Side-chain substitutions in a minibinder against an HxlR-type helix-turn-helix protein

A surface that mixes arginines and lysines with tyrosines and small polar groups poses a problem of compensation: a binder must replace the water around charges and hydrogen-bonding groups while also fitting against aromatic rings. The site studied here, on an HTH hxlR-type domain-containing protein from Pseudomonadota, is such a surface. All structures and binding changes described here come from computational prediction, and none has been measured.

Target sequence: MRSNDFSNMACPVADILSVLGDKWTGLLLRDLMLGKNRYNDLQKSSNITNSTLSDRLKNLEQNGLVRKQRYQTRPDRYEYCLTEQGTDMAWLIMAMAKIGTKWNLSGWKNVPLRFVNKETGMPVRLGLLDEDTGEEINLENVIPVTQMLKEMPEDSDAHA

Starting binder, 64 residues: MRRKLRVTIIVYDGSGTETEEDTFDYDPNDDTDREHVTMYIDDVTDDAKEEDPDAKITVEKEYV

Structure prediction before any mutation:
């Protein structure tokens, strides 16, 4: 595990941030999860320019998060859909929605985005489970660790 | 080399004439750039014909 300058450390969070790039990619992933798959539906959802939409879709496809899919024959029509890897981003979008709903930064009266079990229609929520006990725990009891197996001197910049 | 391509779609139907227009960063040798323009045109065409099956579509393309 790395114990050097955190700003130079390769990490899974940095990897995901590199794939996202900006707000447009996050909004596209949200829209694809909502079932907006046609090129023009994605454009209209956020009023993204076609130049930006094209570039972000290229990037998502190059990173393996989306693929083109035929959704109609006679004539053939194509749309974008999430790959299996792209569907993993649902965890991130749900976490963003949880935080945004909790903080209500825009002052909505009703929550505009909800997640439900598609089989029962009942709300779902993100929770944290202890891997040993299976019990739900509070976020305040979670700490990040990088080198807990052996005690090592840490550089003062490691906290940055 | 990518240039700006203006795509204008003119829809003629029973209620009159509608125009949709947008601009792409476009290289005609890039397959994805061509596919995105095609998706745009196809989506507009399909929506217009869903509203009026007799709609007529004209597409104009211009480097700007």
């Amino acid at each position: 595990m790395r114990s050097n300058d955190f700003s130079n450390m390769a990490c899974p969070v940095a990897d995901i941030l590199s794939v996202l790039g900006d707000k447009w990619t996050g909004l596209l992933l949200r829209d694809l999860m909502l079932g907006k798959n046609r090129y023009n539906d994605l454009q209209k959802s956020s009023n993204i320019t076609n130049s930006t939409l094209s570039d972000r879709l290229k990037n998502l496809e190059q990173n393996g998060l989306v693929r083109k899919q035929r959704y109609q024959t006679r004539p053939d029509r194509y749309e974008y859909c999430l790959t299996e890897q792209g569907t993993d981003m649902a965890w991130l979008i749900m976490a963003m929605a949880k935080i945004g709903t909790k903080w209500n930064l825009s002052g909505w009266k009703n929550v505009p985005l909800r997640f439900v079990n598609k089989e029962t229609g009942m709300p779902v929520r993100l929770g944290l489970l202890d891997e040993d006990t299976g019990e739900e725990i509070n976020l305040e009891n979670v700490i990040p660790v990088t080198q807990m197996l052996k005690e090592m001197p840490e550089d003062s910049d490691a906290h940055a | 080399m990518r240039r700006k391509l203006r795509v204008t779609i003119i829809v003629y139907d029973g209620s009159g004439t509608e125009t949709e227009e947008d601009t792409f960063d476009y290289d005609p040798n890039d397959d994805t750039d061509r596919e995105h323009v095609t998706m745009y045109i196809d989506d507009v065409t399909d929506d217009a014909k869903e509203e009026d099956p007799d709609a007529k579509i004209t597409v104009e393309k211009e480097y700007v």

The binder presents a helix and its second strand. On the helix, His36, Met39 and Tyr40 lie against target Tyr39, while acidic side chains pair with target Arg38, Lys58, Lys68 and Arg77. The strand meets target Tyr39, Asn50 and Ser51. Each round makes substitutions in the parent, the best design so far, and is judged against it.

Round 1. Thr32Ile gives a large predicted loss and is discarded. In the parent, Thr32 of the binder helix rests against target Lys58. Isoleucine keeps the branched shape but trades the hydroxyl for more hydrocarbon. The variant cannot be placed reliably on the target, so no contacts are available to explain the loss.

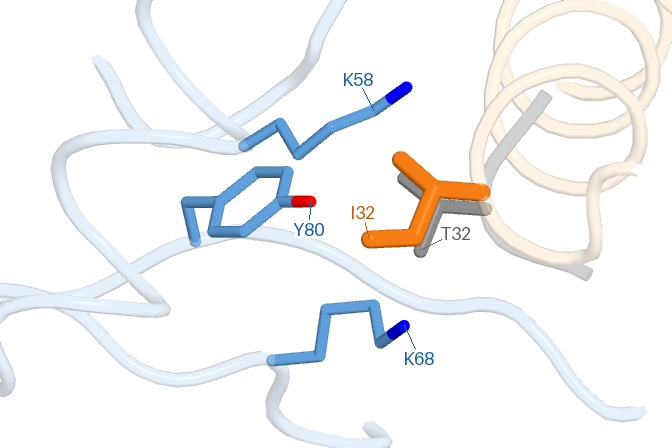
Thr32Ile near target Lys58, Lys68 and Tyr80, with the old side chain in gray, the new one in orange and target residues in blue. Here and below, any dashes link polar atoms that lie close in one sampled model; the text follows the consensus of the predictions, so the two can differ.

Round 2. His36Ala is predicted to weaken binding greatly, and the parent stands. The binder's histidine lies against target Tyr39, Ser54 and Tyr80 and hydrogen-bonds to Ser54 and Tyr80. Alanine offers neither a ring nor polar atoms, and the modelled complex becomes uncertain. The histidine probably anchors the helix through both shape and hydrogen bonding.

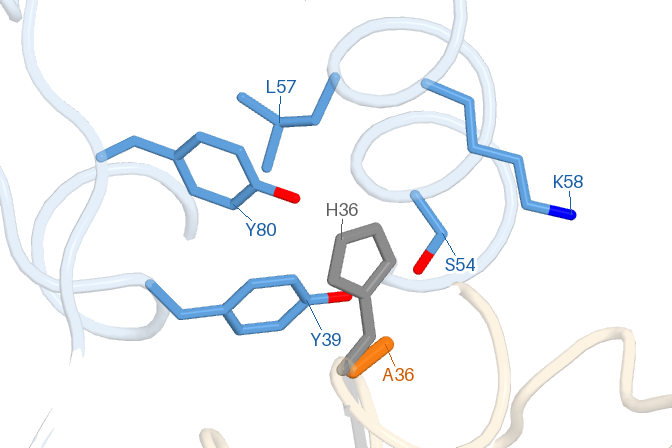
His36Ala, laid onto the parent's pose, with target Tyr39, Ser54 and Tyr80.

Round 3. Tyr40Ser is computed to be favorable and becomes the parent. The binder's tyrosine leans on target Tyr39 and Asn40. Serine still touches Tyr39 and adds hydrogen bonding to Asn40, including through the backbone, although binder Asp22 packs less closely with target Asn50. A small polar residue may let this turn of the helix approach the asparagine more easily than a bulky ring does.

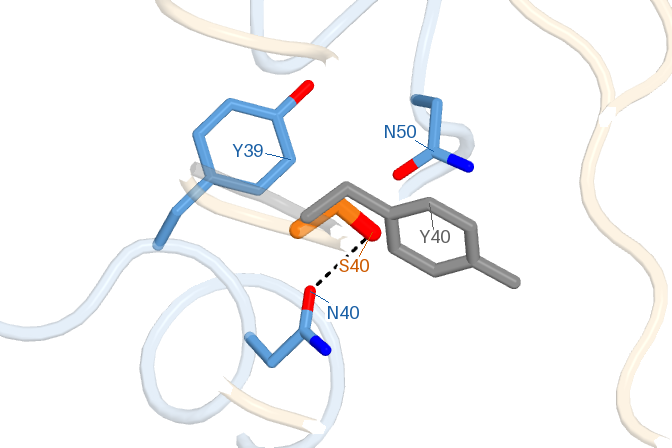
Tyr40Ser with target Tyr39, Asn40 and Asn50.

Round 4. Thr23Ser + Thr32Trp produces a predicted loss, and neither is kept. Binder Thr23, on the strand, only grazes target Asn50 and Ser51, and serine makes no lasting contact. Trp32 reaches beyond target Lys58 to Ser54, Leu57, Glu61 and Lys68, hydrogen-bonding to the last two. Other contacts form nearby, but binder Arg2 loses its salt bridge to target Asp55 and binder Phe24 leaves target Tyr39. The indole may shift the binder, though the two substitutions cannot be separated.

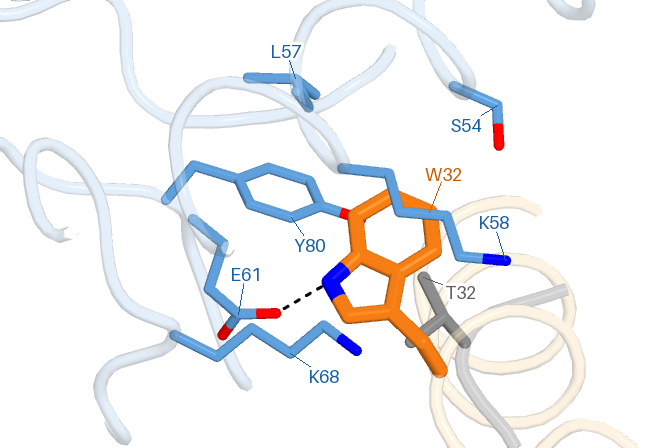
Thr32Trp with target Ser54, Leu57, Lys58, Glu61 and Lys68.

Round 5. Phe24Trp is predicted to strengthen binding and is carried forward. On the binder strand, phenylalanine touches target Tyr39 and Asn50, whereas tryptophan keeps only Asn50. Elsewhere, binder Glu20 pairs with target Lys44, Met39 reaches target Glu79 and Asp47 hydrogen-bonds to target Asn40. Binder Arg2 moves away from both target Asp55 and the like-charged Lys58, and Asp25 loses its backbone bond to target Ser51. The gain may reflect this wider resettling, since the ring's own contacts do not explain it.

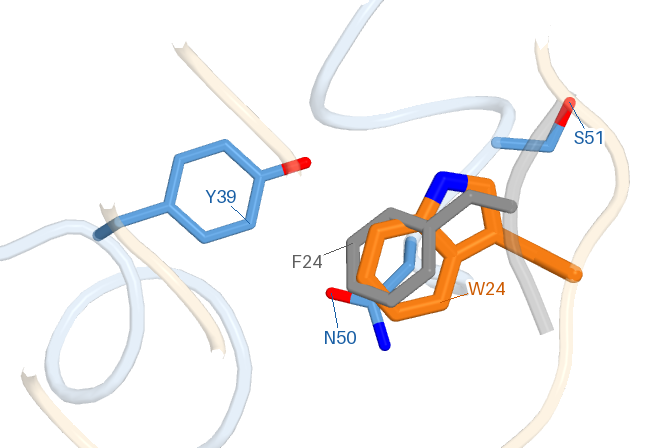
Phe24Trp with target Tyr39, Asn50 and Ser51.

Round 6. Thr32Ile, now made in the parent carrying Ser40 and Trp24, leaves predicted binding about unchanged and is not adopted. Isoleucine rests on target Lys58 just as threonine does. The contrast with round 1 shows that an outcome can depend on the rest of the binder; the improved interface may simply be harder to unsettle.

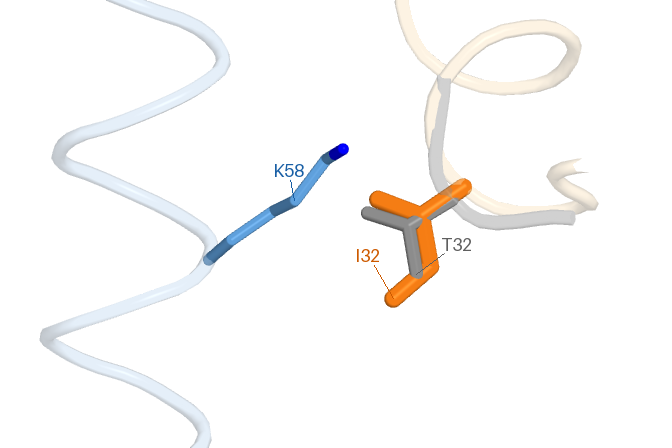
Thr32Ile with target Lys58.

Round 7. Asp33Ser is computed to be neutral, so the aspartate stays. This helix residue forms a salt bridge with target Lys58, whereas serine only brushes Lys58 and Ser54. Binder Asp30 also pairs with that lysine, which may make the charge at position 33 dispensable.

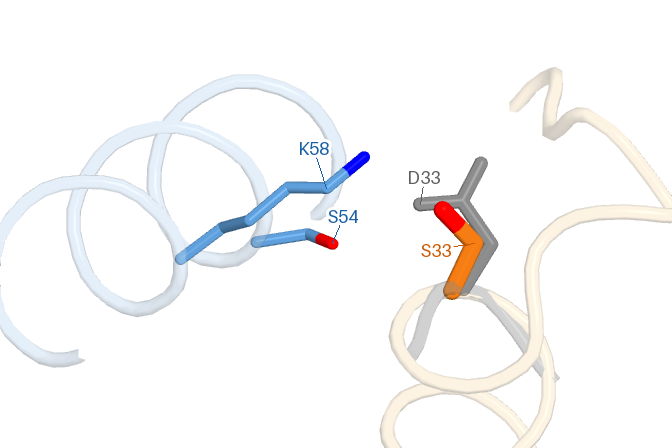
Asp33Ser with target Ser54 and Lys58.

Round 8. Asp47Glu is computed to be unfavorable and is dropped. On the binder helix, Asp47 pairs with target Arg38 and hydrogen-bonds to target Asn40, close to the like-charged target Asp41. The longer glutamate remains by Asn40 and Asp41 but pairs with target Lys44 instead. Binder Asp43 also loses its hold on Arg38. The charge is conserved, so the loss more likely comes from extra reach that leaves the arginine without its partners.

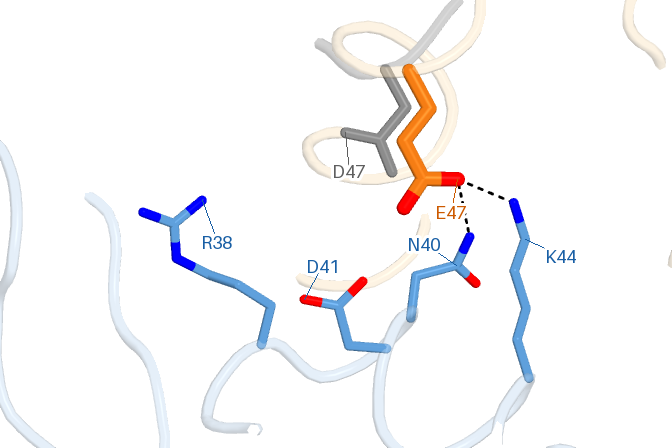
Asp47Glu with target Arg38, Asn40, Asp41 and Lys44.

Round 9. Asp43Gln brings a predicted loss, leaving the parent in place. Asp43, on the binder helix, forms a salt bridge with target Arg38, touches target Asn40 and accepts hydrogen bonds from the backbone of target Tyr39 and Asn40. Glutamine preserves the backbone bonds and still touches Arg38, but gives up the salt bridge and the packing with Asn40. Both the missing charge and the added length could contribute.

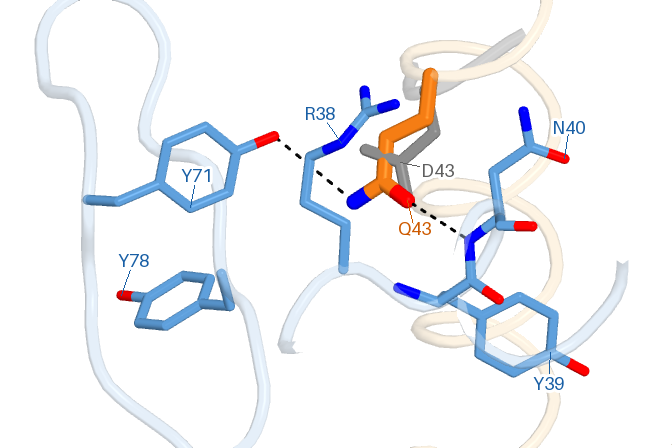
Asp43Gln with target Arg38, Tyr39 and Asn40.

Round 10. Asp42Asn + Asp46Asn is predicted to weaken binding sharply and is rejected. The two aspartates, one turn apart on the binder helix, both pair with target Arg77. Their amides are similar in size but neutral, and no dependable binding arrangement emerges. This suggests that Arg77 needs a nearby negative charge, without showing which aspartate matters more.

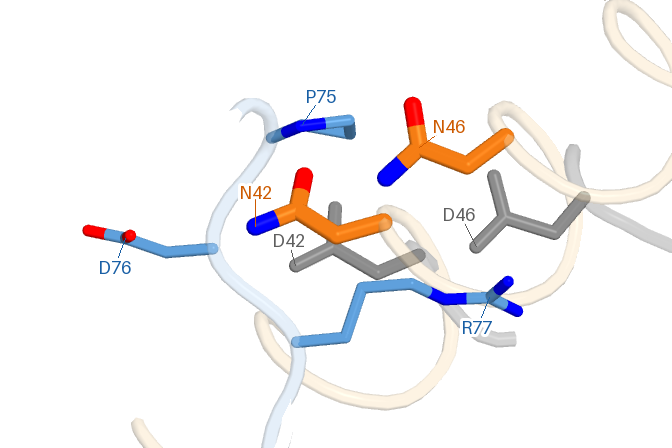
Asp42Asn + Asp46Asn with target Pro75, Asp76 and Arg77.

Round 11. Asp43Tyr causes a large predicted loss and is not retained. The binder's position on the target becomes uncertain. A phenol ring probably cannot fit where the short carboxylate meets the backbone of target Tyr39 and Asn40, and it offers target Arg38 no countercharge. Together with round 9, this points to a preference for a compact acid.

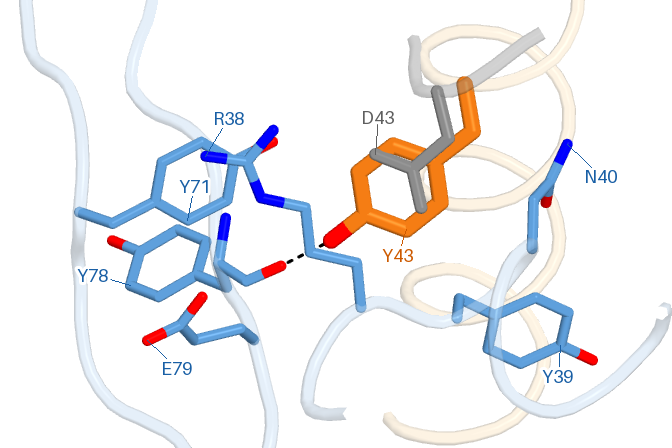
Asp43Tyr with target Arg38, Tyr39, Asn40 and Tyr78.

Round 12. Asp46Trp is computed to be unfavorable, and the parent is kept. Tryptophan lies against target Arg77 in place of the aspartate's salt bridge. Binder Asp42 also loses that arginine, which pairs with binder Asp43 instead. Aromatic rings can interact well with arginine, but here the indole seems a poor exchange for the original arrangement of acids.

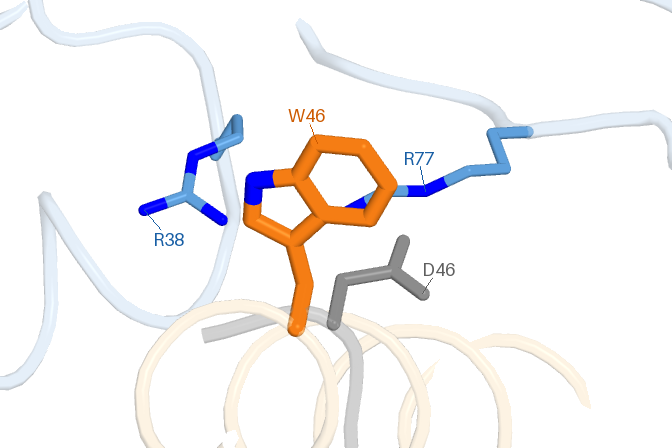
Asp46Trp with target Arg38 and Arg77.

Round 13. Val44Asn makes little predicted difference and is set aside. Valine on the binder helix scarcely reaches target Asn40, whereas asparagine hydrogen-bonds to it. At the same time, binder Asp47 loses its bond to Asn40 and binder Asp22 its bond to target Asn50. The new interaction appears to be offset by those it replaces.

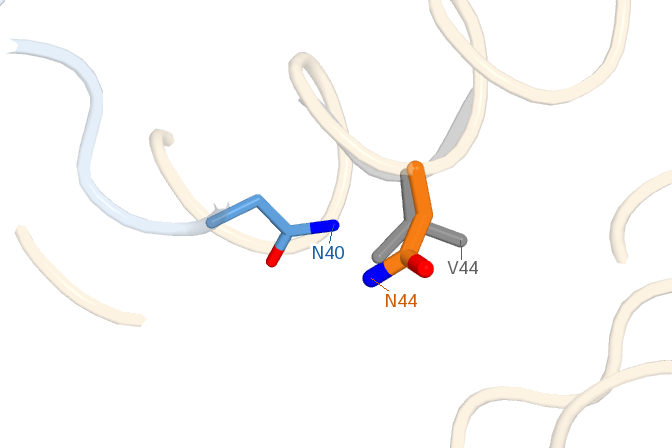
Val44Asn with target Asn40.

Round 14. Trp24Ser + Met39Asp is computed to be strongly unfavorable, and both are discarded. In the parent, binder Trp24 covers target Asn50, and binder Met39 nestles among target Tyr39, Tyr78, Glu79 and Tyr80. The variant has no well-defined placement. Removing the indole and putting a charge among aromatic rings, near a glutamate, are both plausible causes, and neither is isolated.

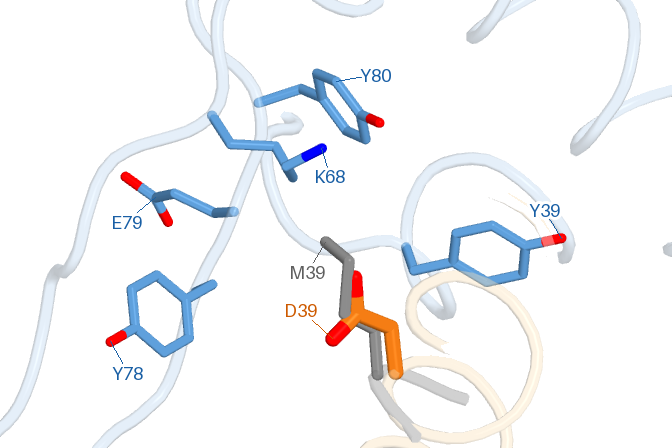
Met39Asp, laid onto the parent's pose, with target Tyr39, Tyr78, Glu79 and Tyr80.

Round 15. Asp30Phe + Asp43Glu yields a large predicted loss and goes no further. Asp30, in the loop before the binder helix, pairs with target Lys58, which phenylalanine hardly reaches. Glu43 keeps the backbone bonds to target Tyr39 and Asn40 but, despite its charge, forms no salt bridge with target Arg38. Among other shifts, binder Glu20 parts from target Lys44. The lost ion pairs could account for the result, though each substitution's share is unknown.

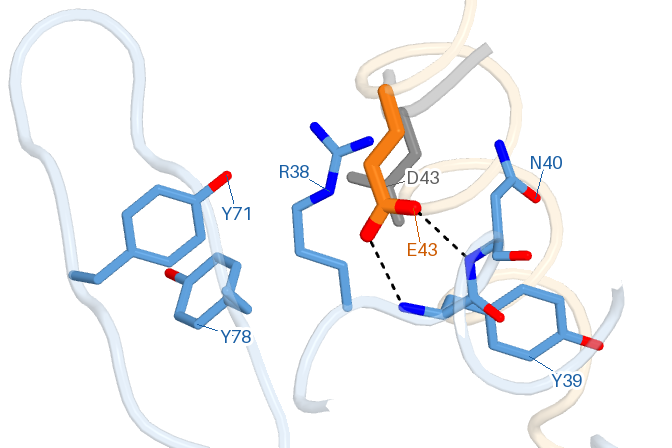
Asp43Glu with target Arg38, Tyr39 and Asn40.

Round 16. Met39Trp + Asp46Glu has no clear predicted effect, so the parent is unchanged. Binder Trp39 keeps target Tyr78 and Tyr80 and exchanges target Tyr39 and Glu79 for Lys68. Binder Glu46 pairs with target Arg38 as well as Arg77, while binder Asp43 takes over from Asp42 at Arg77. The pair may be tolerated because it preserves a hydrophobe at 39 and an acid at 46, although opposing effects could also cancel.

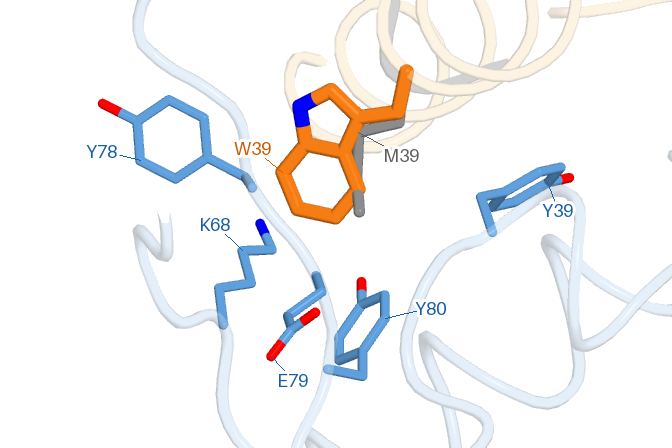
Met39Trp with target Tyr39, Lys68, Tyr78 and Tyr80.

Round 17. Asp22Thr is computed to be neutral and is not taken up. Both side chains hydrogen-bond from the binder strand to target Asn50. Because that partner is an uncharged amide, a hydroxyl can apparently serve as well as a carboxylate.

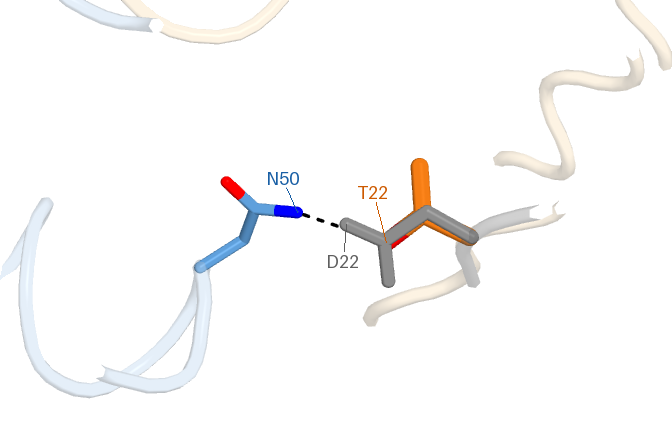
Asp22Thr with target Asn50.

Round 18. Asp30Asn + Met39Phe is predicted to weaken binding greatly and is rejected. Binder Asn30 loses the salt bridge to target Lys58 and finds no lasting partner. Binder Phe39 stays against target Tyr39, Tyr78 and Tyr80, trading Glu79 for Lys68. With that packing largely intact, and with round 15 also removing Asp30, the lost charge is the likelier cause, but Asp30 is never changed alone.

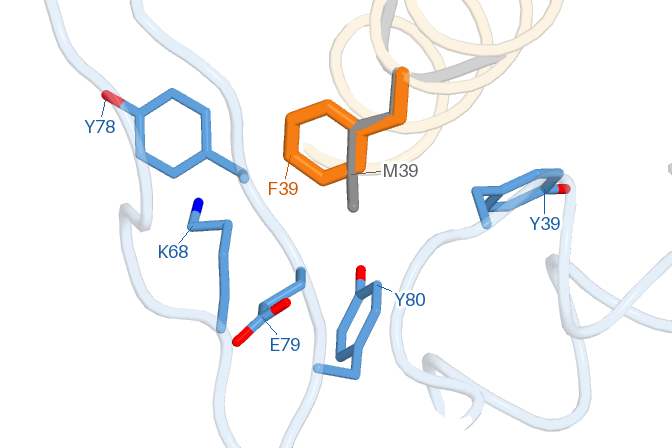
Met39Phe with target Tyr39, Lys68, Tyr78 and Tyr80.

Round 19. Ile10Thr + Asp22Thr gives a predicted gain and becomes the parent. Position 10, on the binder's first strand, has no lasting target contact before or after, and Thr22 now only grazes target Asn50. Binder Trp24 reaches target Tyr39, and binder Arg2 regains target Asp55, again near Lys58. Binder Glu20 and Asp47 let go of target Lys44 and Asn40, respectively, and Asp47 moves clear of target Asp41. Since Asp22Thr alone is neutral, Ile10Thr seems to be needed, perhaps acting indirectly through the strands.

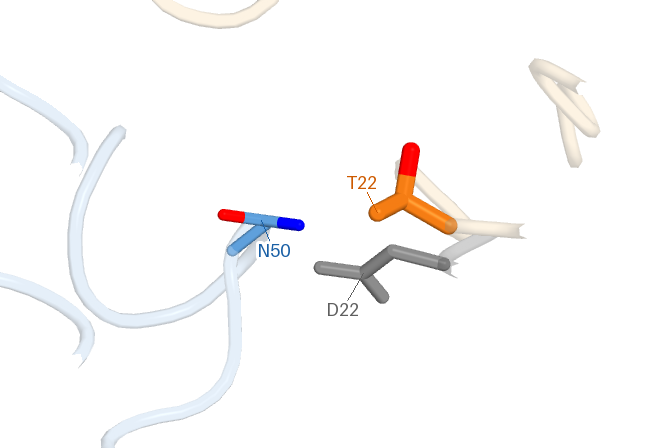
Asp22Thr with target Asn50.

The best design carries Ile10Thr + Asp22Thr + Phe24Trp + Tyr40Ser. It shows a large predicted gain over the start, and its interface is modelled with confidence.

Final binder: MRRKLRVTITVYDGSGTETEETTWDYDPNDDTDREHVTMSIDDVTDDAKEEDPDAKITVEKEYV

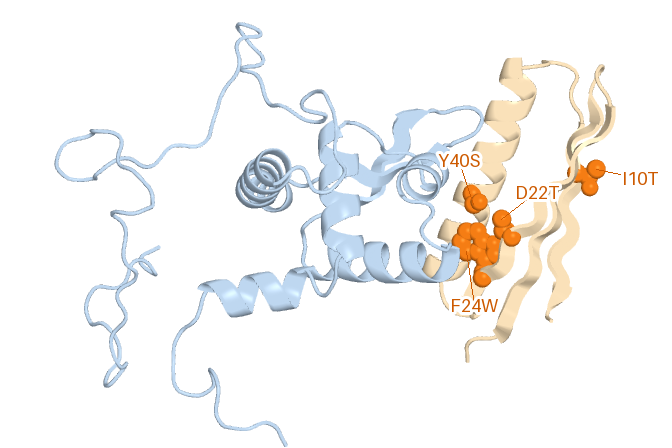
The whole final complex, with the target in pale blue, the binder in pale orange and the side chains that differ from the start as orange spheres.

For this target, the predictions favor a helix with a closely fitted center and acids on either side. At the center, binder His36 supplies a polar ring against target Tyr39, Ser54 and Tyr80, and Met39 supplies a hydrophobe among the target's tyrosines, although that position is varied only in pairs. Serine is preferred to tyrosine at binder position 40, facing target Asn40, and tryptophan to phenylalanine at 24, over target Asn50.

Around this center, the predictions favor aspartate at binder position 43, against the backbone of target Tyr39 and Asn40, and at 47, facing target Arg38. They also favor acids at 42 and 46 for target Arg77 and, less certainly, at 30 for target Lys58. Binder positions 22, 33 and 44 appear more forgiving, while tolerance at 32 depends on the background. The changes to avoid are truncating His36, lengthening the side chains at 43 or 47, neutralizing the acids around Arg77, and placing aromatic rings at 43 or 46. Added contacts are not in themselves a predicted gain, particularly when they displace existing ones.